# Binder design against an avidin family protein from Paracidovorax anthurii

Target sequence: MIPEISGLWRSEQGGLPYRITQVDDRFVWETVHRNGVLETGIGGFLPGADEAAVGVADAAGARVPVDARWNFHGGAVGAKVRSASGQVVLQGLQAVRIEWSDGDHFQRVL

Starting minibinder: MSEEERKKAIRETVDILAETAVILIAYYYKETGKDDKEKMKLIYEEIIERLKDYFSEEDFKEFKEEFEKNYPFELIYSIATSPKFSEFFKKNQ

This is the structural model for those sequences.
Amino acid sequence: MIPEISGLWRSEQGGLPYRITQVDDRFVWETVHRNGVLETGIGGFLPGADEAAVGVADAAGARVPVDARWNFHGGAVGAKVRSASGQVVLQGLQAVRIEWSDGDHFQRVL
Amino acid sequence: MSEEERKKAIRETVDILAETAVILIAYYYKETGKDDKEKMKLIYEEIIERLKDYFSEEDFKEFKEEFEKNYPFELIYSIATSPKFSEFFKKNQ
Repeated sequence: MIPEISGLWRSEQGGLPYRITQVDDRFVWETVHRNGVLETGIGGFLPGADEAAVGVADAAGARVPVDARWNFHGGAVGAKVRSASGQVVLQGLQAVRIEWSDGDHFQRVL
Repeated sequence: MSEEERKKAIRETVDILAETAVILIAYYYKETGKDDKEKMKLIYEEIIERLKDYFSEEDFKEFKEEFEKNYPFELIYSIATSPKFSEFFKKNQ
């Protein structure tokens, strides 16, 4: 079972809200930064993610791996693609946090 | 920015927005249960056109041409309505 991560998240590093839209094992987000720059991200769950989630109901802090990449549009700078691996942290069956390899983290708002 | 860097940035935007289009059209299809190509094509067009505010006119024209050339609506539609659409974007896992 792939964790459900659709919804509203907030970046810990910048405080920006991120709305994730998910279909099956793929997801996207868009956010507008305070300087007017658009960020678009795409990502997905790694193979075997449904197996990693099976025992989670009984364990705190289980983690399900994802990858993502994103870029920025607008302003004076051209598009710049970034990428990271991440861990979706479950509390019970509910995704509550996404920990990204770049050191930022998303915290579920809704 | 060099011309080479500009073209790379446009292509990277095309690739990310193509997957965005697949996911948003798949979301519409899954949520409504409707195989409504007219509505799905409007979603496809809206995703492209919203970048108009974020590129110069010349860069947007090139972005749109590259997007439509590499990811025409019929390809995006076929991927988005496929049961295993995610496999089309994962080649080196």

Every structure and binding outcome described here comes from computation rather than experiment.

## A9I and I23Y

For the binder replacements A9I and I23Y, the predicted binding verdict is strongly unfavorable. In the starting design, A9 only grazes target A79, while I23 rests against target R26, F27 and V28. The mutant has no reliable modelled pose. Tyrosine may be too bulky for the site that I23 fills, although the two replacements cannot be separated. The starting design remains the incumbent, the best design so far.

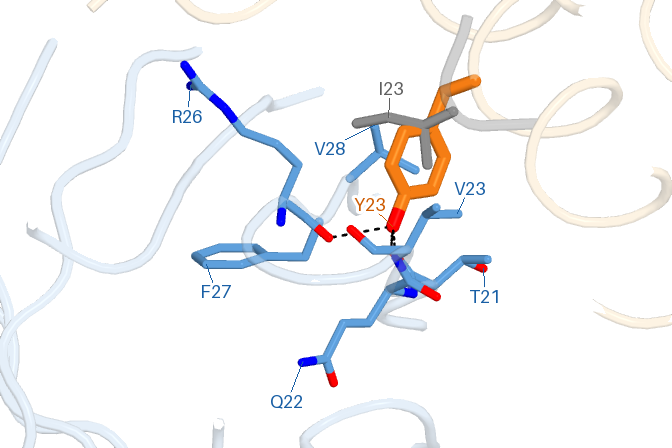
Binder I23Y beside target R26, F27 and V28, with the old side chain gray, the new one orange and target residues blue. The close-ups each come from a single predicted structure, whose polar contacts are dashed; the text follows the consensus of the predictions, so the two can differ.

## L24Y and K90R

L24Y with K90R is expected to raise affinity for the target. On the binder's first helix, Y24 keeps the leucine's packing on target T21 and V28 and also reaches E30, adding a hydrogen bond. On the fifth helix, K90 scarcely meets target D25, whereas R90 forms a salt bridge with it and a hydrogen bond to the F45 backbone, despite lying near the positive R26. Either could contribute, and both enter the incumbent.

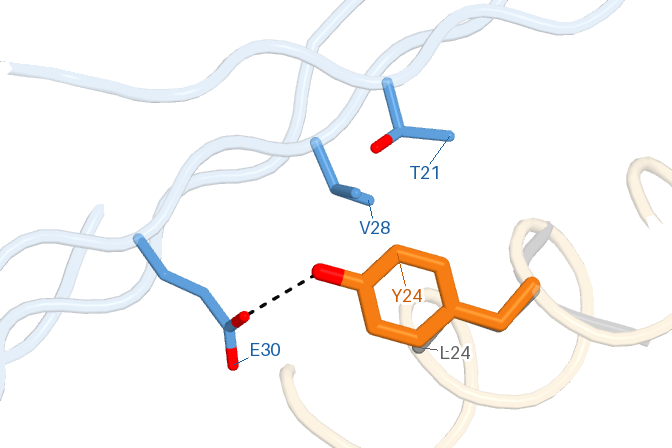
Binder L24Y with target T21, V28 and E30.

## Y24V

Y24V is predicted to disfavor binding severely. The tyrosine spans target T21, V28 and E30, and with valine no dependable pose emerges. Since the starting leucine supports a pose, a missing hydrogen bond is unlikely to be the whole cause. Valine is probably too short for this surface, and its branched side chain suits a helix less well. Y24 stays.

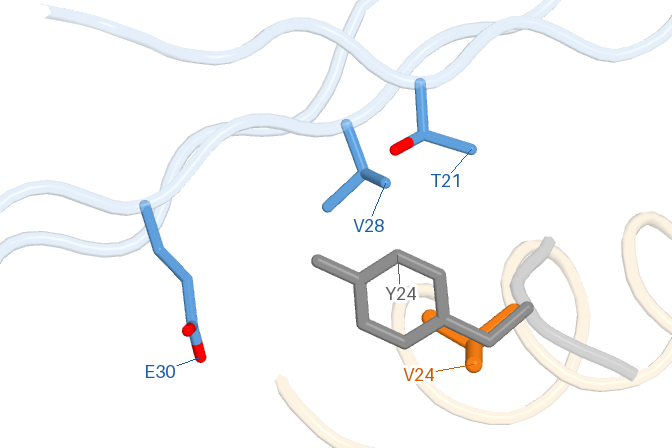
Binder Y24V with target T21, V28 and E30.

## E12M, Y24L, R50N and L51S

In the mutant carrying E12M, Y24L, R50N and L51S, computed affinity falls far below the incumbent's. No trustworthy pose remains. The replaced residues supply packing on target V81 (E12) and H73 (L51), and a hydrogen bond (Y24) and salt bridge (R50) to target E30. Losing both polar links to E30 may be costly, but no single replacement can be blamed, and all are discarded.

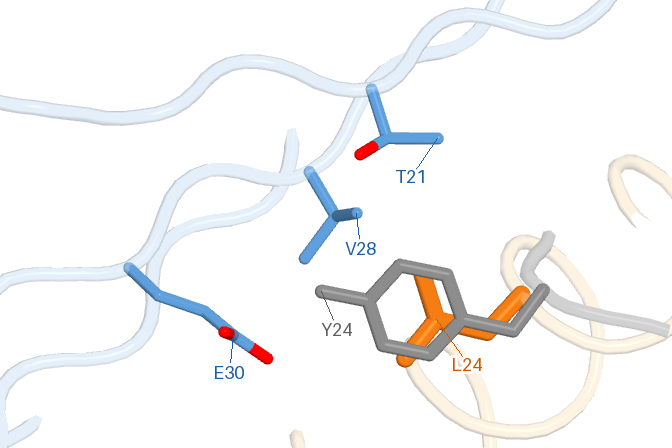
Binder Y24L with target T21, V28 and E30.

## E12Q and L51Y

For E12Q with L51Y, the predicted verdict is neutral. Binder Q12 lies against target V81 as the glutamate does, suggesting that this contact needs no charge. On the second helix, Y51 retains the leucine's contact with target H73 and adds packing on L38 and a hydrogen bond to T40. Binder Y54, however, loses its backbone hydrogen bond to target G74, so gains and losses may cancel. The incumbent is unchanged.

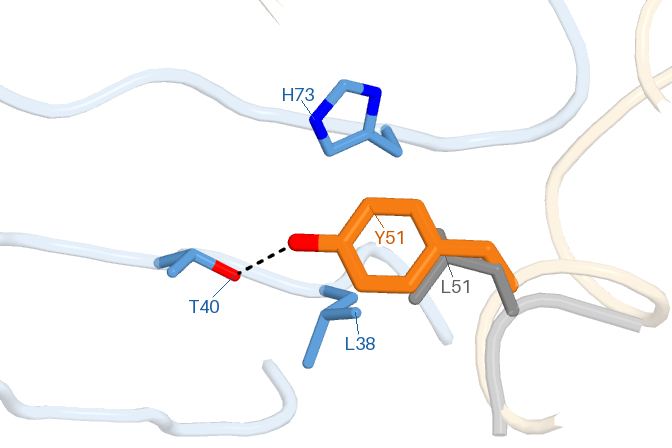
Binder L51Y with target L38, T40 and H73.

## L17Q

L17Q in the binder is expected to raise affinity. Leucine merely packs against target T40, whereas glutamine forms a hydrogen bond with it. A neutral amide plausibly suits this hydroxyl-bearing strand residue better than a hydrocarbon does. Q17 is carried forward.

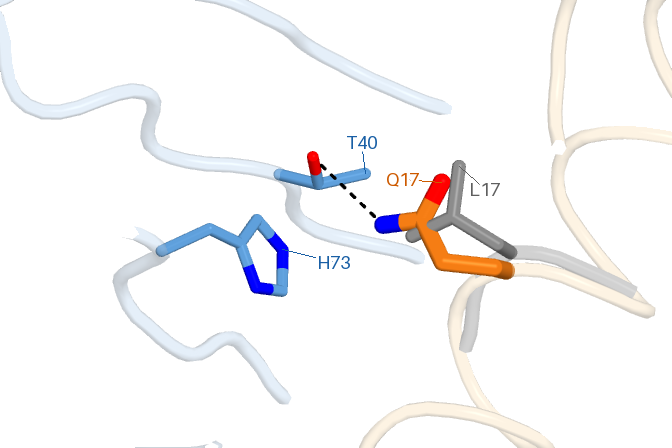
Binder L17Q with target T40 and H73.

## I23T and R50Y

I23T with R50Y strongly disfavors binding in the prediction. Binder I23 covers target T21, R26 and V28, while the smaller threonine meets only V23 and V28. Y50 gives up the arginine's salt bridge with target E30 for packing on L38. Binder I16 and T20 also lose contact with target T40 and V28, respectively. Thinner packing and the lost charge pair could both matter, and neither replacement is kept.

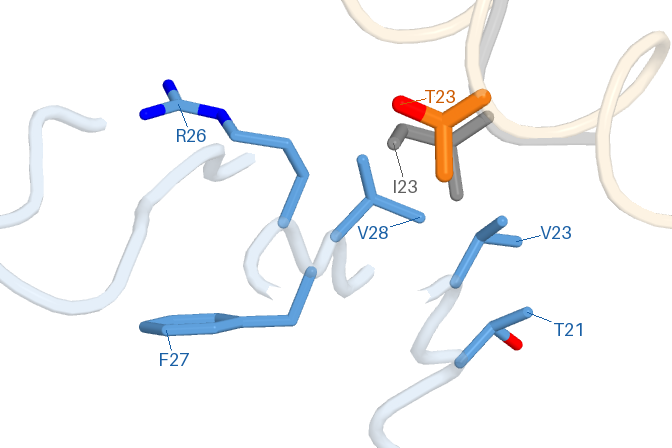
Binder I23T with target T21, V23, R26 and V28.

## Q17Y

With Q17Y, modelled affinity decreases relative to the incumbent. Tyrosine preserves the hydrogen bond to target T40 and packs against that residue too, so the contacts do not explain the decline. The bond alone is apparently insufficient, and a rigid ring may fit less comfortably than glutamine, which stays.

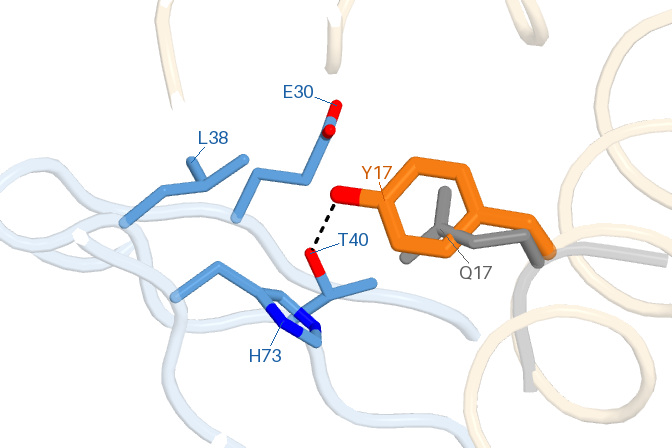
Binder Q17Y with target E30, L38, T40 and H73.

## R90K

For R90K, the predicted verdict is neutral. Returning to lysine exchanges the arginine's salt bridge with target D25, hydrogen bond to the F45 backbone and packing on P47 for a glancing contact with D25. It also removes a close approach to the like-charged R26, which may compensate. This suggests that Y24 supplies most of the earlier joint gain. The incumbent keeps R90.

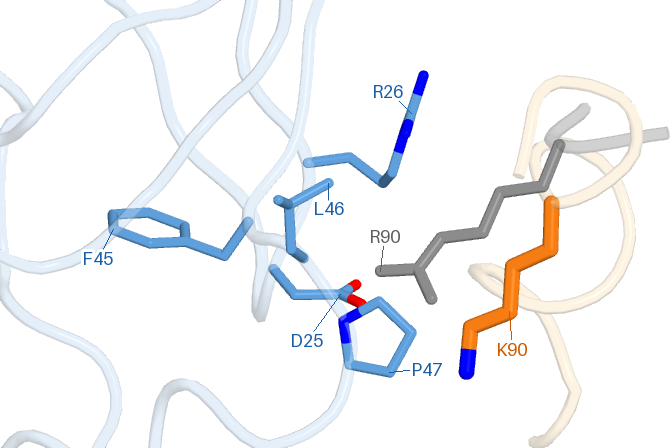
Binder R90K with target D25, R26, F45 and P47.

## E58K and K84D

E58K with K84D is expected to raise affinity. Neither binder position, in the third helix and a loop respectively, holds a steady target contact before or after. Binder I16 even loses packing on target T40 and N71, and Y24 on E30. The contacts therefore leave the gain unexplained, though an effect on the binder's fold or charge distribution is possible. Both replacements join the incumbent.

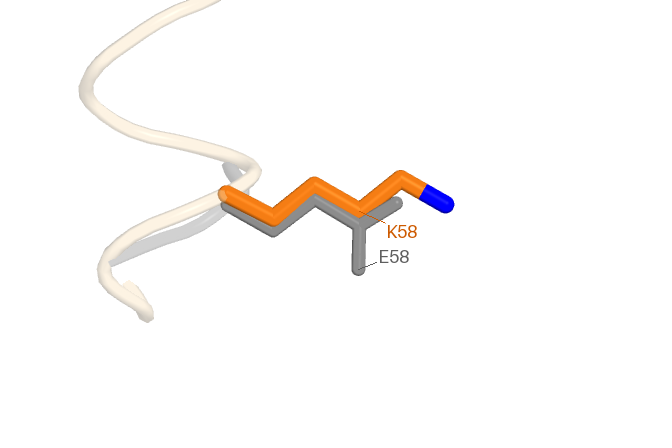
Binder E58K, with no target residue near enough to be drawn.

## A9Y, T20A, R50K and F55L

Together, A9Y, T20A, R50K and F55L are predicted to favor binding. Where alanine has no stable contact, Y9 packs on target H73 and A79 and hydrogen-bonds to H73. L55 also settles against H73, which phenylalanine only brushes. K50 preserves the salt bridge with target E30 and adds packing, while A20 largely relinquishes the threonine's contact with V28.

Binder I16 regains target T40 and N71, and I23 packs on F27. Enclosing H73 and seating the first helix more closely may explain the gain, but the credit belongs to the set, which is carried forward.

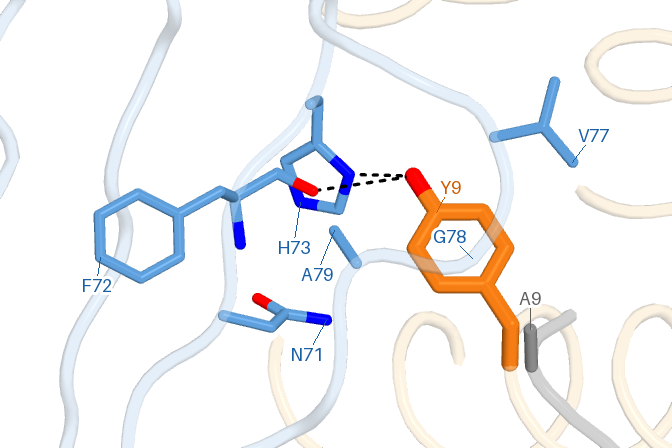
Binder A9Y with target N71, H73 and A79.

## L51N

With L51N, computed affinity drops below the incumbent's. Asparagine trades the leucine's packing on target H73 for a hydrogen bond, and binder Y9, I16 and K50 lose packing on target H73, I42 and E30, respectively. As tyrosine is tolerated here alongside E12Q, position 51 appears to need a side chain large and nonpolar enough to cover the histidine. L51 stays.

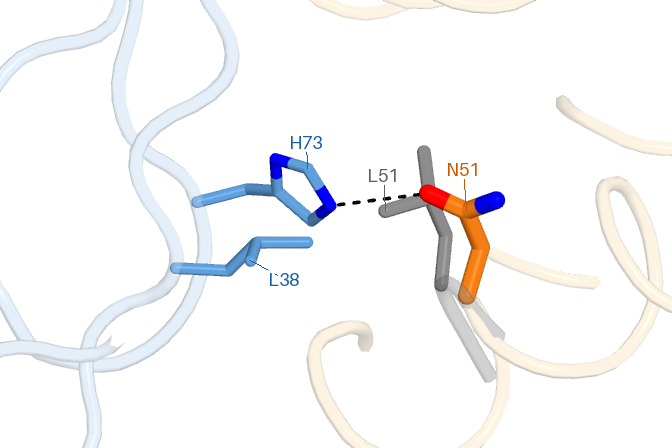
Binder L51N with target L38 and H73.

## Q93D

For Q93D, the predicted verdict is neutral. The binder's terminal glutamine only skims target R26, and aspartate finds no lasting partner despite its complementary charge. Binder Y54 loses packing on target G74 without evident cost. The chain end seems peripheral, and Q93 is retained.

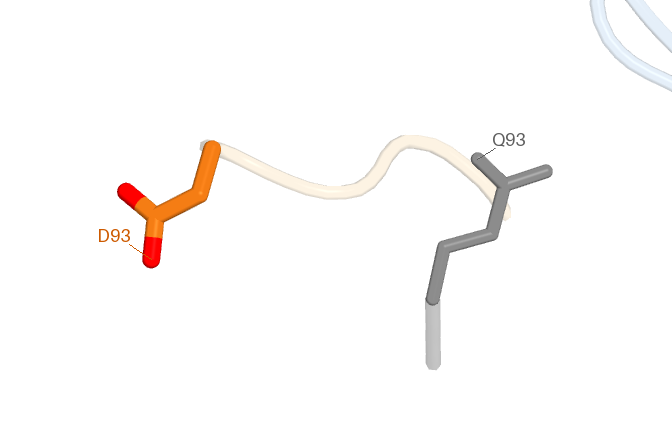
Binder Q93D, with the old binder laid onto the new pose and no target residue near enough to be drawn.

## Y9G and Q17E

Y9G with Q17E is expected to lower affinity. Glycine removes the tyrosine's contacts with target H73 and A79 and may destabilize the helix. E17 still hydrogen-bonds to target T40 but brings a negative charge close to E30. Lost packing and repulsion are both plausible causes, and the incumbent stands.

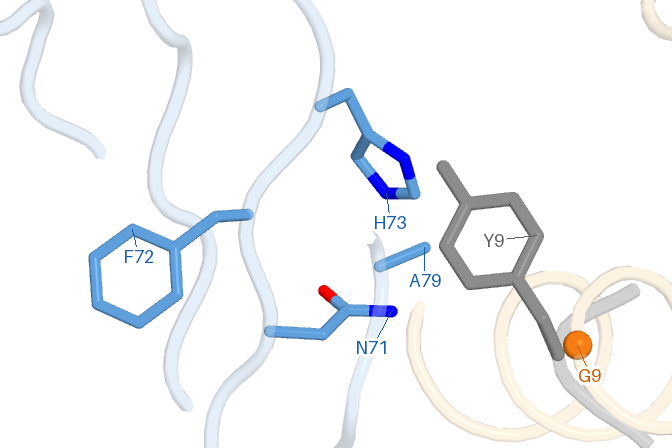
Binder Y9G with target N71, H73 and A79.

## E19G and F85P

E19G with F85P has a neutral predicted influence on binding. G19 loses the salt bridge with target R26 and most contact with I42. P85 barely reaches target D24, whereas phenylalanine packs on V23, D24 and R26. Binder R90 also loses its salt bridge with target D25. The contacts do not account for such tolerance, which hints that these interactions are secondary. Neither replacement is adopted.

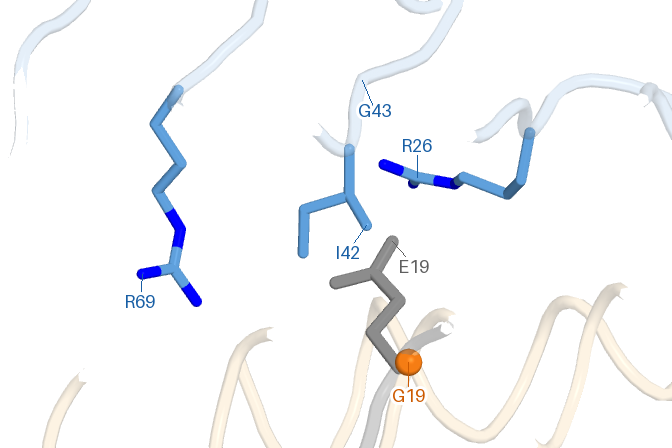
Binder E19G with target R26, I42, G43 and R69.

## I16Q and F89E

With I16Q and F89E, modelled affinity falls far below the incumbent's. Binder I16 nestles among target T40, I42, W70, N71 and V81. Glutamine hydrogen-bonds to T40 and its backbone but packs only on I42. E89 keeps the phenylalanine's contact with target R26 and adds a salt bridge. The new polar bonds apparently cannot repay the lost hydrophobic packing, although I16Q is not tested alone. Both replacements are rejected.

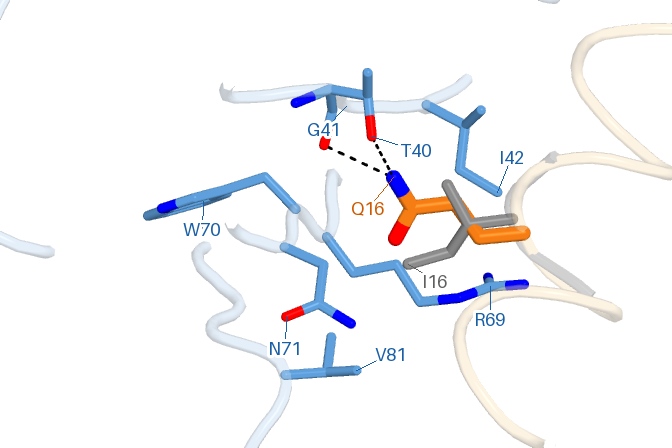
Binder I16Q with target T40, I42, W70, N71 and V81.

## The resulting design

The best design carries A9Y, L17Q, T20A, L24Y, R50K, F55L, E58K, K84D and K90R. It is predicted to bind far better than the starting design, with a confidently modelled interface.

Final sequence: MSEEERKKYIRETVDIQAEAAVIYIAYYYKETGKDDKEKMKLIYEEIIEKLKDYLSEKDFKEFKEEFEKNYPFELIYSIATSPDFSEFFRKNQ

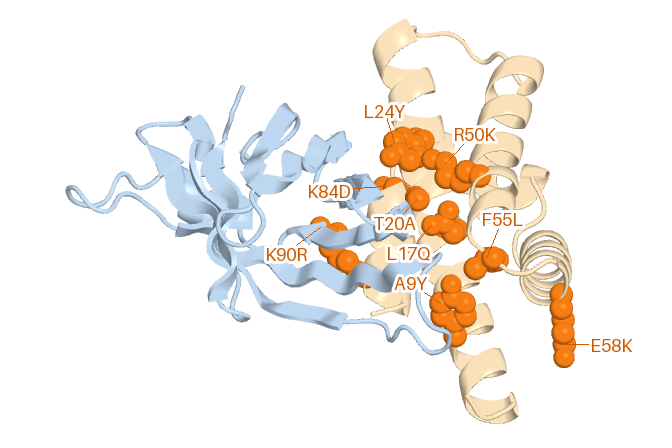
The whole final complex, with the target pale blue, the binder pale orange and side chains that differ from the start as orange spheres.

## What the target asks of a binder

The predictions favor a first helix laid across the target's strands, with branched hydrophobic residues at binder positions 16 and 23. Position 24 benefits from a tyrosine spanning target T21, V28 and E30, and position 17 from a neutral glutamine facing T40. The better designs also surround target H73 with Y9, L51 and L55, and pair target E30 with a positive residue at position 50. The evidence for positions 17, 24 and 51 comes from single replacements, while the other preferences are inferred from combinations.

The predictions argue against valine at binder position 24, tyrosine at 17 and small polar residues at 51. Less certainly, they disfavor glycine at 9, glutamine at 16, an acid at 17, and tyrosine or threonine at 23. Positions 12, 19, 85, 90 and 93 appear more permissive. Added hydrogen bonds and salt bridges are not expected to make up for lost packing at the center of the interface.